Sequence changes in a minibinder against a DUF386 domain-containing protein

Target, a DUF386 domain-containing protein from Bacillota: MYFDNLNNLTPNDISHFADGIAKCLNYAKNNDLASFPCGHYEIDGDNVYLNIMEFETVPVEEKGWEAHRRFLDIHFILKGAEQIDVNFTPNMKPLNYLEANDFETFSGTANGTIFLKENDFLICYPTDAHRPGIAPEKPERIKKAMFKVAI

Starting minibinder: NEEEELNEDIDEYIEIVKRLLSKIEDALEELEKGDPDSVINVPSFGGEGILKGEDLIKNPEEKENAKQNLLQAKQMAEETLEALEEIRERNQQ

In silico complex, binder last:
């Protein structure tokens, strides 16, 4: 997993990421995503895309653990704050995998907790189990870009 | 007791999925009403989007896309719930 703020990255820094990730980070630098309507946006067909979402964060007990085998995620905060709990899939107990949706569920505990604010991003690779959508304090409405990059 | 802890974790995840499924069903109902003043939450495992009834009336394609996304989320929730309930049943035998 990789956690940073987009404003800390120069164009040269971005060029060192894998191609699909670099496309996503450049897309976020070149567009005012906070102004985008909620919806689906393609960067490179089905291989690199994003969803713009607005939602209310919730207490941790309302969220479950997940990972993806065929895509990596980039969680990018546009407005507000989100808590994402993390661990590695070898430390978790797998419960189920929906192959059609590339969606795996887990039980376990966090070995890390990440607090994202505006322009913070978290890259979750297939071995990065994550529990997103958590309110750091009180539930609040946030805006988020969820990038997906095919592996 | 490891087995008892796992069953509690499964029960908690089942309740999460049941709440999600209820929200999806409510969203499908609100979408069908077509009220221009409505604010429709479009839930999924990753969170929930927000749609305004007036925007859906202006854009029938967006309404259809939202419906298909909700039906997909419903199918995922139902399949996840069934799988978790099977695991719970096996662990209790």
């Amino acid at each position: 997993m990789y956690f940073d703020n987009l404003n800390n990255l120069t164009p040269n820094d971005i060029s060192h990421f894998a191609d699909g990730i670099a496309k996503c980070l450049n897309y976020a630098k070149n567009n005012d995503l906070a102004s985008f309507p909620c919806g689906h946006y393609e960067i490179d067909g089905d291989n690199v895309y994003l969803n713009i979402m607005e939602f209310e964060t919730v207490p941790v007990e309302e969220k479950g653990w997940e990972a993806h085998r065929r895509f990596l995620d980039i969680h990018f905060i546009l407005k507000g704050a989100e808590q994402i709990d993390v661990n590695f899939t070898p430390n978790m107990k797998p419960l189920n995998y929906l192959e059609a949706n590339d969606f795996e569920t887990f039980s376990g505990t966090a070995n890390g907790t990440i607090f994202l604010k505006e322009n913070d991003f978290l890259i979750c690779y297939p071995t990065d189990a994550h529990r997103p959508g958590i309110a750091p304090e009180k539930p609040e409405r946030i805006k988020k870009a969820m990038f997906k990059v095919a592996i | 007791n490891e087995e008892e802890e796992l069953n509690e974790d499964i029960d908690e995840y089942i309740e999460i999925v049941k709440r999600l499924l209820s929200k999806i069903e409510d969203a499908l109902e609100e979408l069908e009403k077509g009220d221009p003043d409505s604010v429709i939450n479009v839930p999924s495992f990753g969170g929930e989007g927000i749609l305004k009834g007036e925007d859906l009336i202006k854009n029938p394609e967006e309404k259809e896309n939202a419906k298909q996304n909700l039906l997909q989320a419903k199918q995922m929730a139902e399949e996840t719930l069934e799988a978790l309930e099977e695991i719970r049943e096996r662990n209790q035998q």

All structures and effects described here are computational predictions, and none has been checked by experiment.

Mutant 1. Given Y13E and L84Q, the mutant was expected to fall far short of the starting design in binding the target. Binder Tyr13, in helix 1, had rested against target Gly64, Trp65 and Thr105 and hydrogen-bonded to the Trp65 backbone, while binder Leu84, in helix 3, had met target Leu95. Both changes put polar groups in place of largely nonpolar surface. The mutant could not be placed reliably on the target, and the starting design remained the baseline, the best design so far.

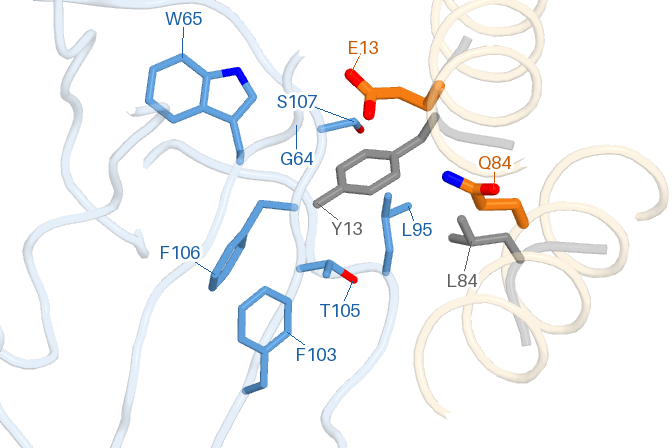
Y13E and L84Q near target Gly64, Trp65, Leu95 and Thr105, with old side chains in gray, new ones in orange and target residues in blue. Each close-up shows one of several predicted models, with close polar atoms joined by dashes; a bond that most other predictions lack is treated as absent in the text.

Mutant 2. For M76H, predicted binding was higher. In helix 3, His76 kept the methionine's contacts with target Asn101 and Phe103. Binder Glu79 gained a hydrogen bond to Asn101, while binder Ala83 lost contact with target Asn96. A flat ring with polar nitrogens may suit this pairing of an amide and an aromatic neighbor better than a flexible thioether does. M76H entered the baseline.

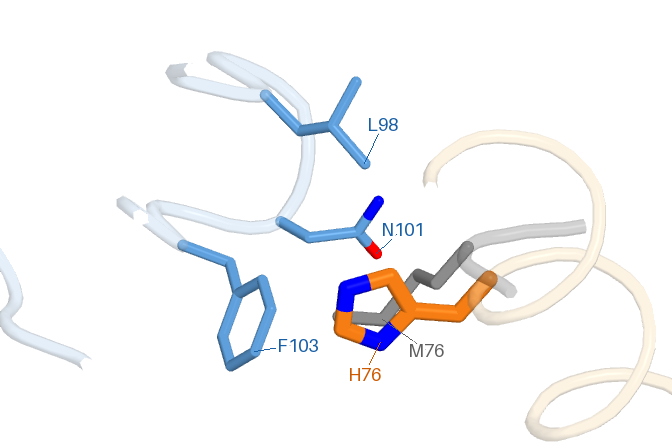
M76H with target Leu98, Asn101 and Phe103.

Mutant 3. Next to the baseline, the N41I/H76Q mutant was predicted to bind worse. Binder position 41, in strand 1, made no lasting target contact as either residue. Gln76 still met target Asn101 but no longer Phe103, and the hydrogen bond from binder Glu79 disappeared. Losing the ring beside Phe103 was a plausible cause, although an indirect effect of Ile41 could not be excluded. Neither change was kept.

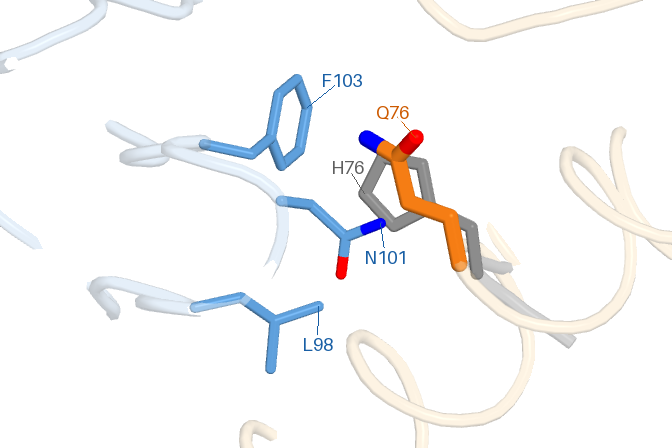
H76Q with target Leu98, Asn101 and Phe103.

Mutant 4. Given Y13E alone, binding was expected to fall far below that of the baseline, and no dependable binding mode emerged. In the baseline, Tyr13 lay against target Gly64, Trp65, Leu95 and Thr105 and hydrogen-bonded to the Trp65 backbone. Glutamate probably could not replace the broad ring or its hydroxyl, and would bring a charge into a partly nonpolar site. This change was thus damaging without L84Q, and Tyr13 was retained.

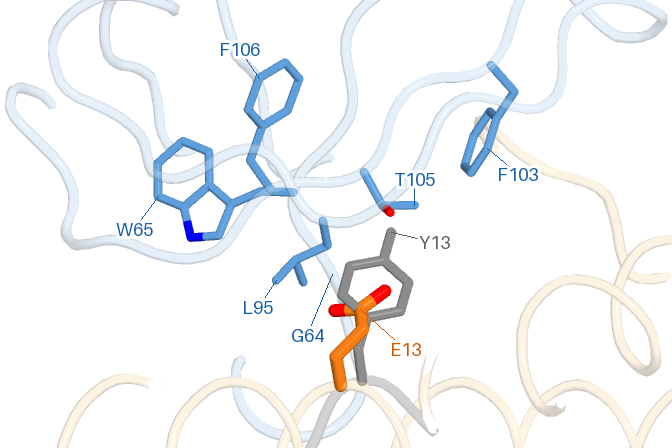
Y13E with target Gly64, Trp65, Leu95 and Thr105.

Mutant 5. For I50A, computed binding held about steady. Ile50, in binder strand 2, had leaned on target Arg141, whereas alanine only grazed Cys38, Glu54 and Arg141. The salt bridge between binder Lys23 and target Glu62 was also lost, as was the Glu79 hydrogen bond to target Asn101. Neither these polar links nor the bulk of Ile50 therefore appeared essential. The baseline was unchanged.

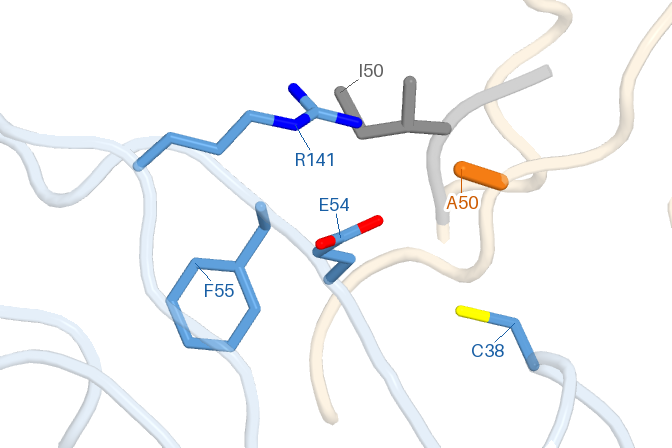
I50A with target Cys38, Glu54, Phe55 and Arg141.

Mutant 6. Relative to the baseline, the D9H/H76Q mutant was predicted to bind far worse, with no trustworthy placement on the target. Asp9, in binder helix 1, had formed a salt bridge with target Lys93 and a hydrogen bond with Ser107, and histidine removed its negative charge. H76Q again took away the ring beside target Phe103. The milder decline in mutant 3 hinted that D9H added to the damage, but it was not tested alone. Both changes were discarded.

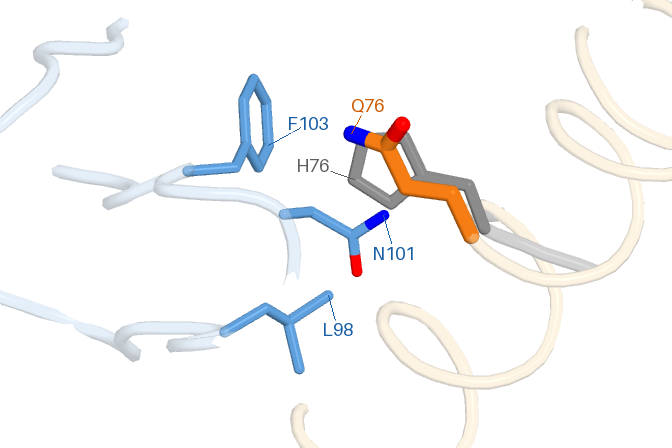
H76Q beside target Leu98, Asn101 and Phe103.

Mutant 7. Given V39E, the mutant was expected to roughly equal the baseline in binding. Val39, in binder strand 1, had only brushed target Arg141, and glutamate formed a salt bridge with it. The cost of drawing charged groups out of water may have offset their attraction. The change was not adopted.

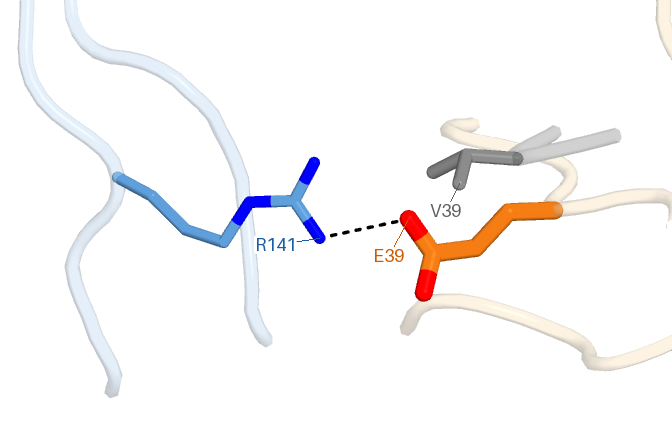
V39E with target Arg141.

Mutant 8. For I16E with K23Y, predicted binding was far lower, and the binder's position became uncertain. In helix 1, Ile16 had lain against target Glu62 and Lys63, and Lys23 had paired with Glu62. Together the changes removed a nonpolar contact and a positive charge and introduced an acid near Glu62, where repulsion was plausible. Mutant 5 had tolerated losing the salt bridge, which cast more suspicion on I16E without isolating it. Neither was kept.

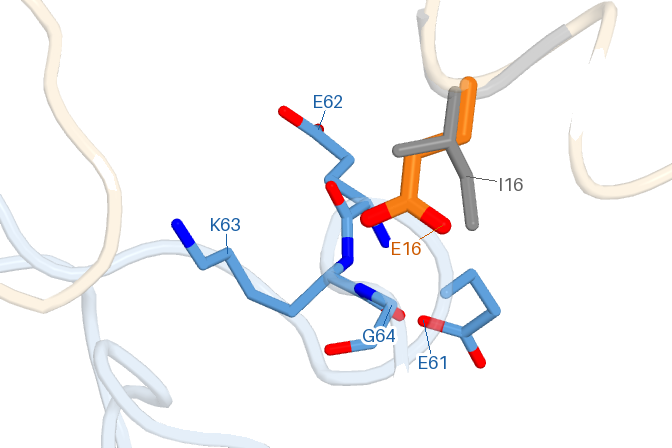
I16E, with the mutant overlaid on the earlier design's pose, near target Glu61, Glu62, Lys63 and Gly64.

Mutant 9. Next to the baseline, the G46S/H76F mutant was predicted to bind about equally well. In a binder loop, Ser46 extended the glycine's faint contact with target Met53 to Phe55 and Lys63. Phe76 met target Leu98 as well as Asn101 and Phe103, while binder Glu79 lost its hydrogen bond. The result was consistent with either ring serving at position 76, though the two changes could have offset each other. The baseline stood.

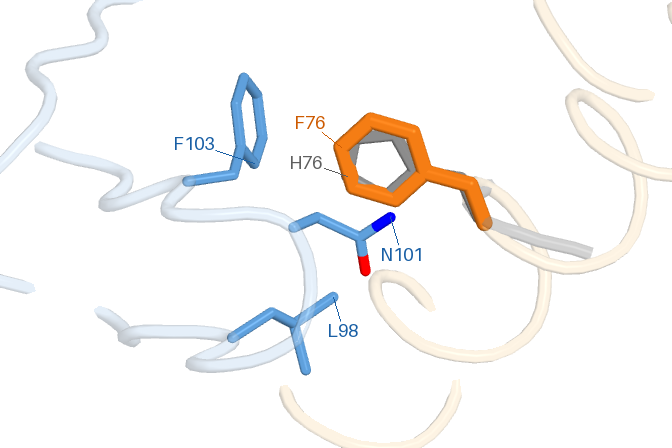
H76F with target Leu98, Asn101 and Phe103.

Mutant 10. Given I50A and I87L, the mutant was expected to surpass the baseline in binding. Ala50 again only skimmed target Arg141. In helix 3, Leu87 met target Leu95, whereas the baseline's isoleucine had met Asn96, and binder Ala83 regained contact with Asn96. Binder Tyr13 lost contact with Leu95, and the polar links from binder Lys23 and Glu79 lapsed. Since I50A alone had been neutral, the gain probably involved a better nonpolar fit between Leu87 and Leu95, perhaps aided by Ala50. Both changes entered the baseline.

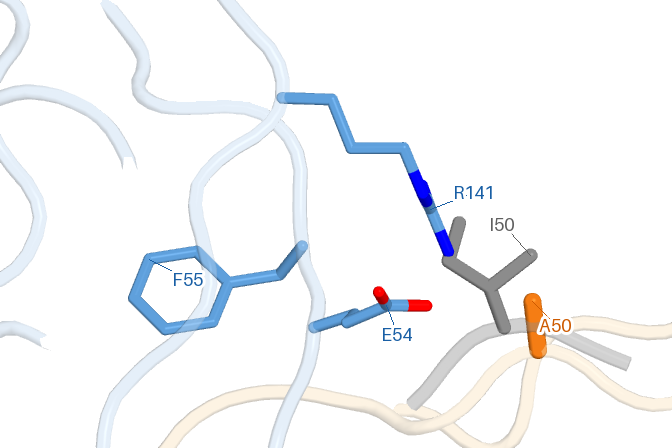
I50A with target Glu54, Phe55 and Arg141.

Mutant 11. For A50Q with L84A, computed binding was far lower, and no credible arrangement of the complex was found. Glutamine added a longer polar side chain where binder Ala50 had scarcely reached target Arg141, and alanine shortened the binder leucine that had covered target Leu95. Loss of that nonpolar cover was a reasonable explanation, but the two effects were not separated. Both changes were dropped.

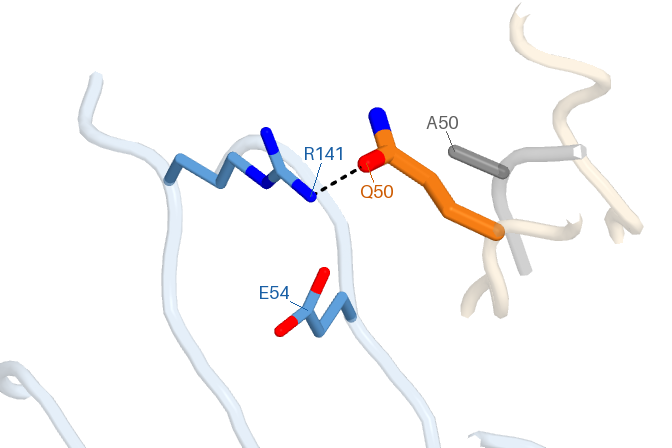
A50Q with target Glu54 and Arg141.

Mutant 12. Compared with the baseline, the V39E/G46S mutant was predicted to bind about as well. Binder Glu39 paired with target Arg141, where valine had made no stable contact, but also approached target Glu54, so repulsion may have countered the attraction. Ser46 lightly touched target Phe55 and Glu66, in place of the glycine's Met53 and Phe55, and binder Tyr13 regained contact with Leu95. Neither change was carried forward.

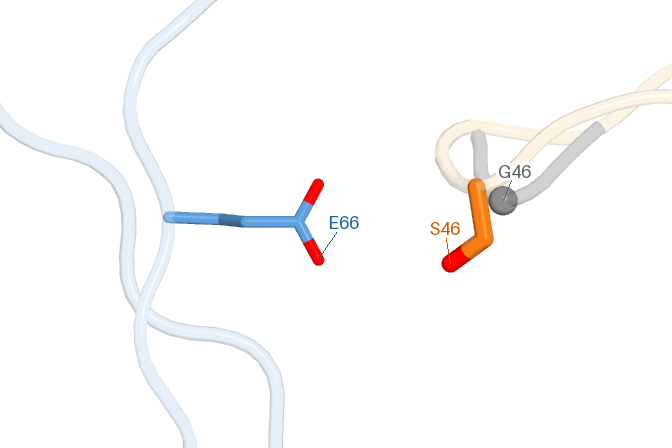
G46S with target Glu66.

Mutant 13. Given Y13E and A50Y, the mutant was expected to fall far short of the baseline, and it lacked a well-defined position on the target. The binder again lost the tyrosine that engaged target Gly64, Trp65 and Thr105, while a bulky ring replaced Ala50 near target Arg141. Because Y13E alone had been so damaging, little could be learned about Tyr50. The baseline was retained.

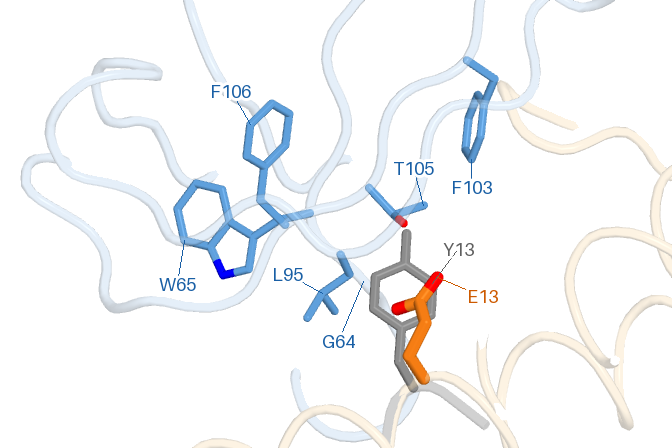
Y13E near target Gly64, Trp65, Thr105 and Phe106.

Mutant 14. For Y13P with E79K, predicted binding was far lower, with no reliable complex. Proline removed the ring and hydrogen bond at target Trp65 and may also have distorted binder helix 1. E79K reversed the charge of a helix 3 residue that had rested on target Leu98. Loss of Tyr13 could have sufficed, leaving the effect of Lys79 unknown. Neither change was kept.

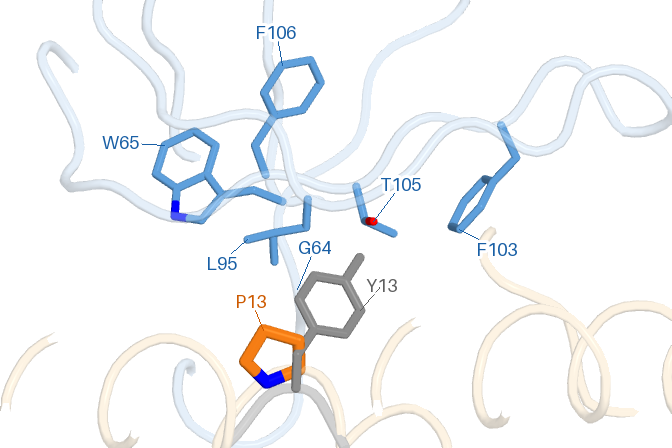
Y13P, with the mutant superposed on the earlier design's pose, near target Gly64, Trp65, Leu95 and Thr105.

Mutant 15. Next to the baseline, the Y13R/E48D mutant was predicted to bind far worse and could not be positioned with confidence. Arginine offered length and hydrogen-bond donors at binder position 13, but no aromatic ring for the site at target Trp65. Glu48, in binder strand 2, had formed a backbone-to-backbone hydrogen bond with target Glu54 and lain against Phe55. Aspartate is shorter and less suited to strands, so either change could have contributed. Both were rejected.

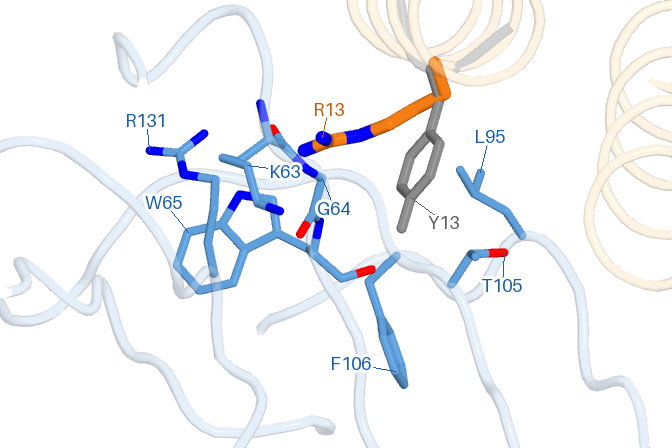
Y13R, with the mutant overlaid on the earlier design's pose, near target Lys63, Trp65, Thr105 and Arg131.

Mutant 16. Given G46S and G49I, the mutant was expected to surpass the baseline in binding by a wide margin. Gly49, in binder strand 2, had only grazed target Glu54, whereas isoleucine settled against Cys38, Gly39 and Asn51. Ser46 made light contacts with target Met53, Phe55, Lys63, Glu66, Pro132 and Met146, and binder Phe45 gained a backbone hydrogen bond to Lys63. As earlier mutants containing G46S had been neutral, Ile49 was the likelier source of the gain, plausibly by covering unused surface and favoring a strand conformation. It was not tested without Ser46, however. Both changes were kept.

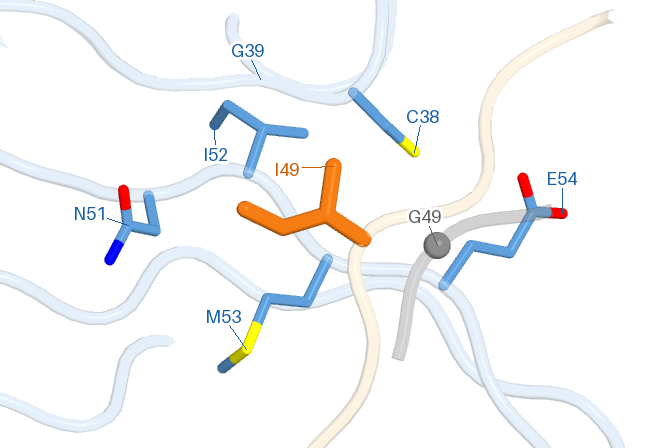
G49I with target Cys38, Gly39, Asn51 and Met53.

Mutant 16 was the best design overall. It carried G46S, G49I, I50A, M76H and I87L, had a confidently modelled interface, and was predicted to bind far better than the starting design.

Final sequence: NEEEELNEDIDEYIEIVKRLLSKIEDALEELEKGDPDSVINVPSFSGEIALKGEDLIKNPEEKENAKQNLLQAKQHAEETLEALEELRERNQQ

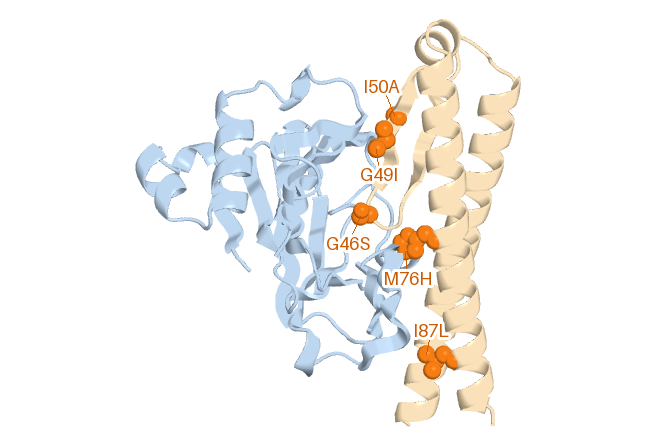
The final complex, with the target in pale blue, the binder in pale orange and side chains that differ from the start as orange spheres.

The predictions favored a binder with tyrosine at position 13, lying against target Gly64, Trp65 and Thr105 and hydrogen-bonding to the Trp65 backbone. In helix 3, they favored a ring such as histidine at 76 beside target Asn101 and Phe103, and leucines at 84 and 87 against target Leu95. In strand 2, they favored a branched nonpolar residue at 49 against target Cys38, Gly39 and Asn51, accompanied by Ser46, with alanine sufficient at 50. Binder Asp9 at target Ser107, Ile16 at Glu62 and Lys63, and Glu48 along Glu54 and Phe55 appeared worth preserving, although they, like Leu84, were changed only in combination.

The clearest thing to avoid was replacing Tyr13, since every mutant that did so was predicted to bind far worse. Mutants with an acid at 16, glutamine at 76, or a polar or small residue at 84 also fared poorly, and an added salt bridge to target Arg141 brought no predicted benefit.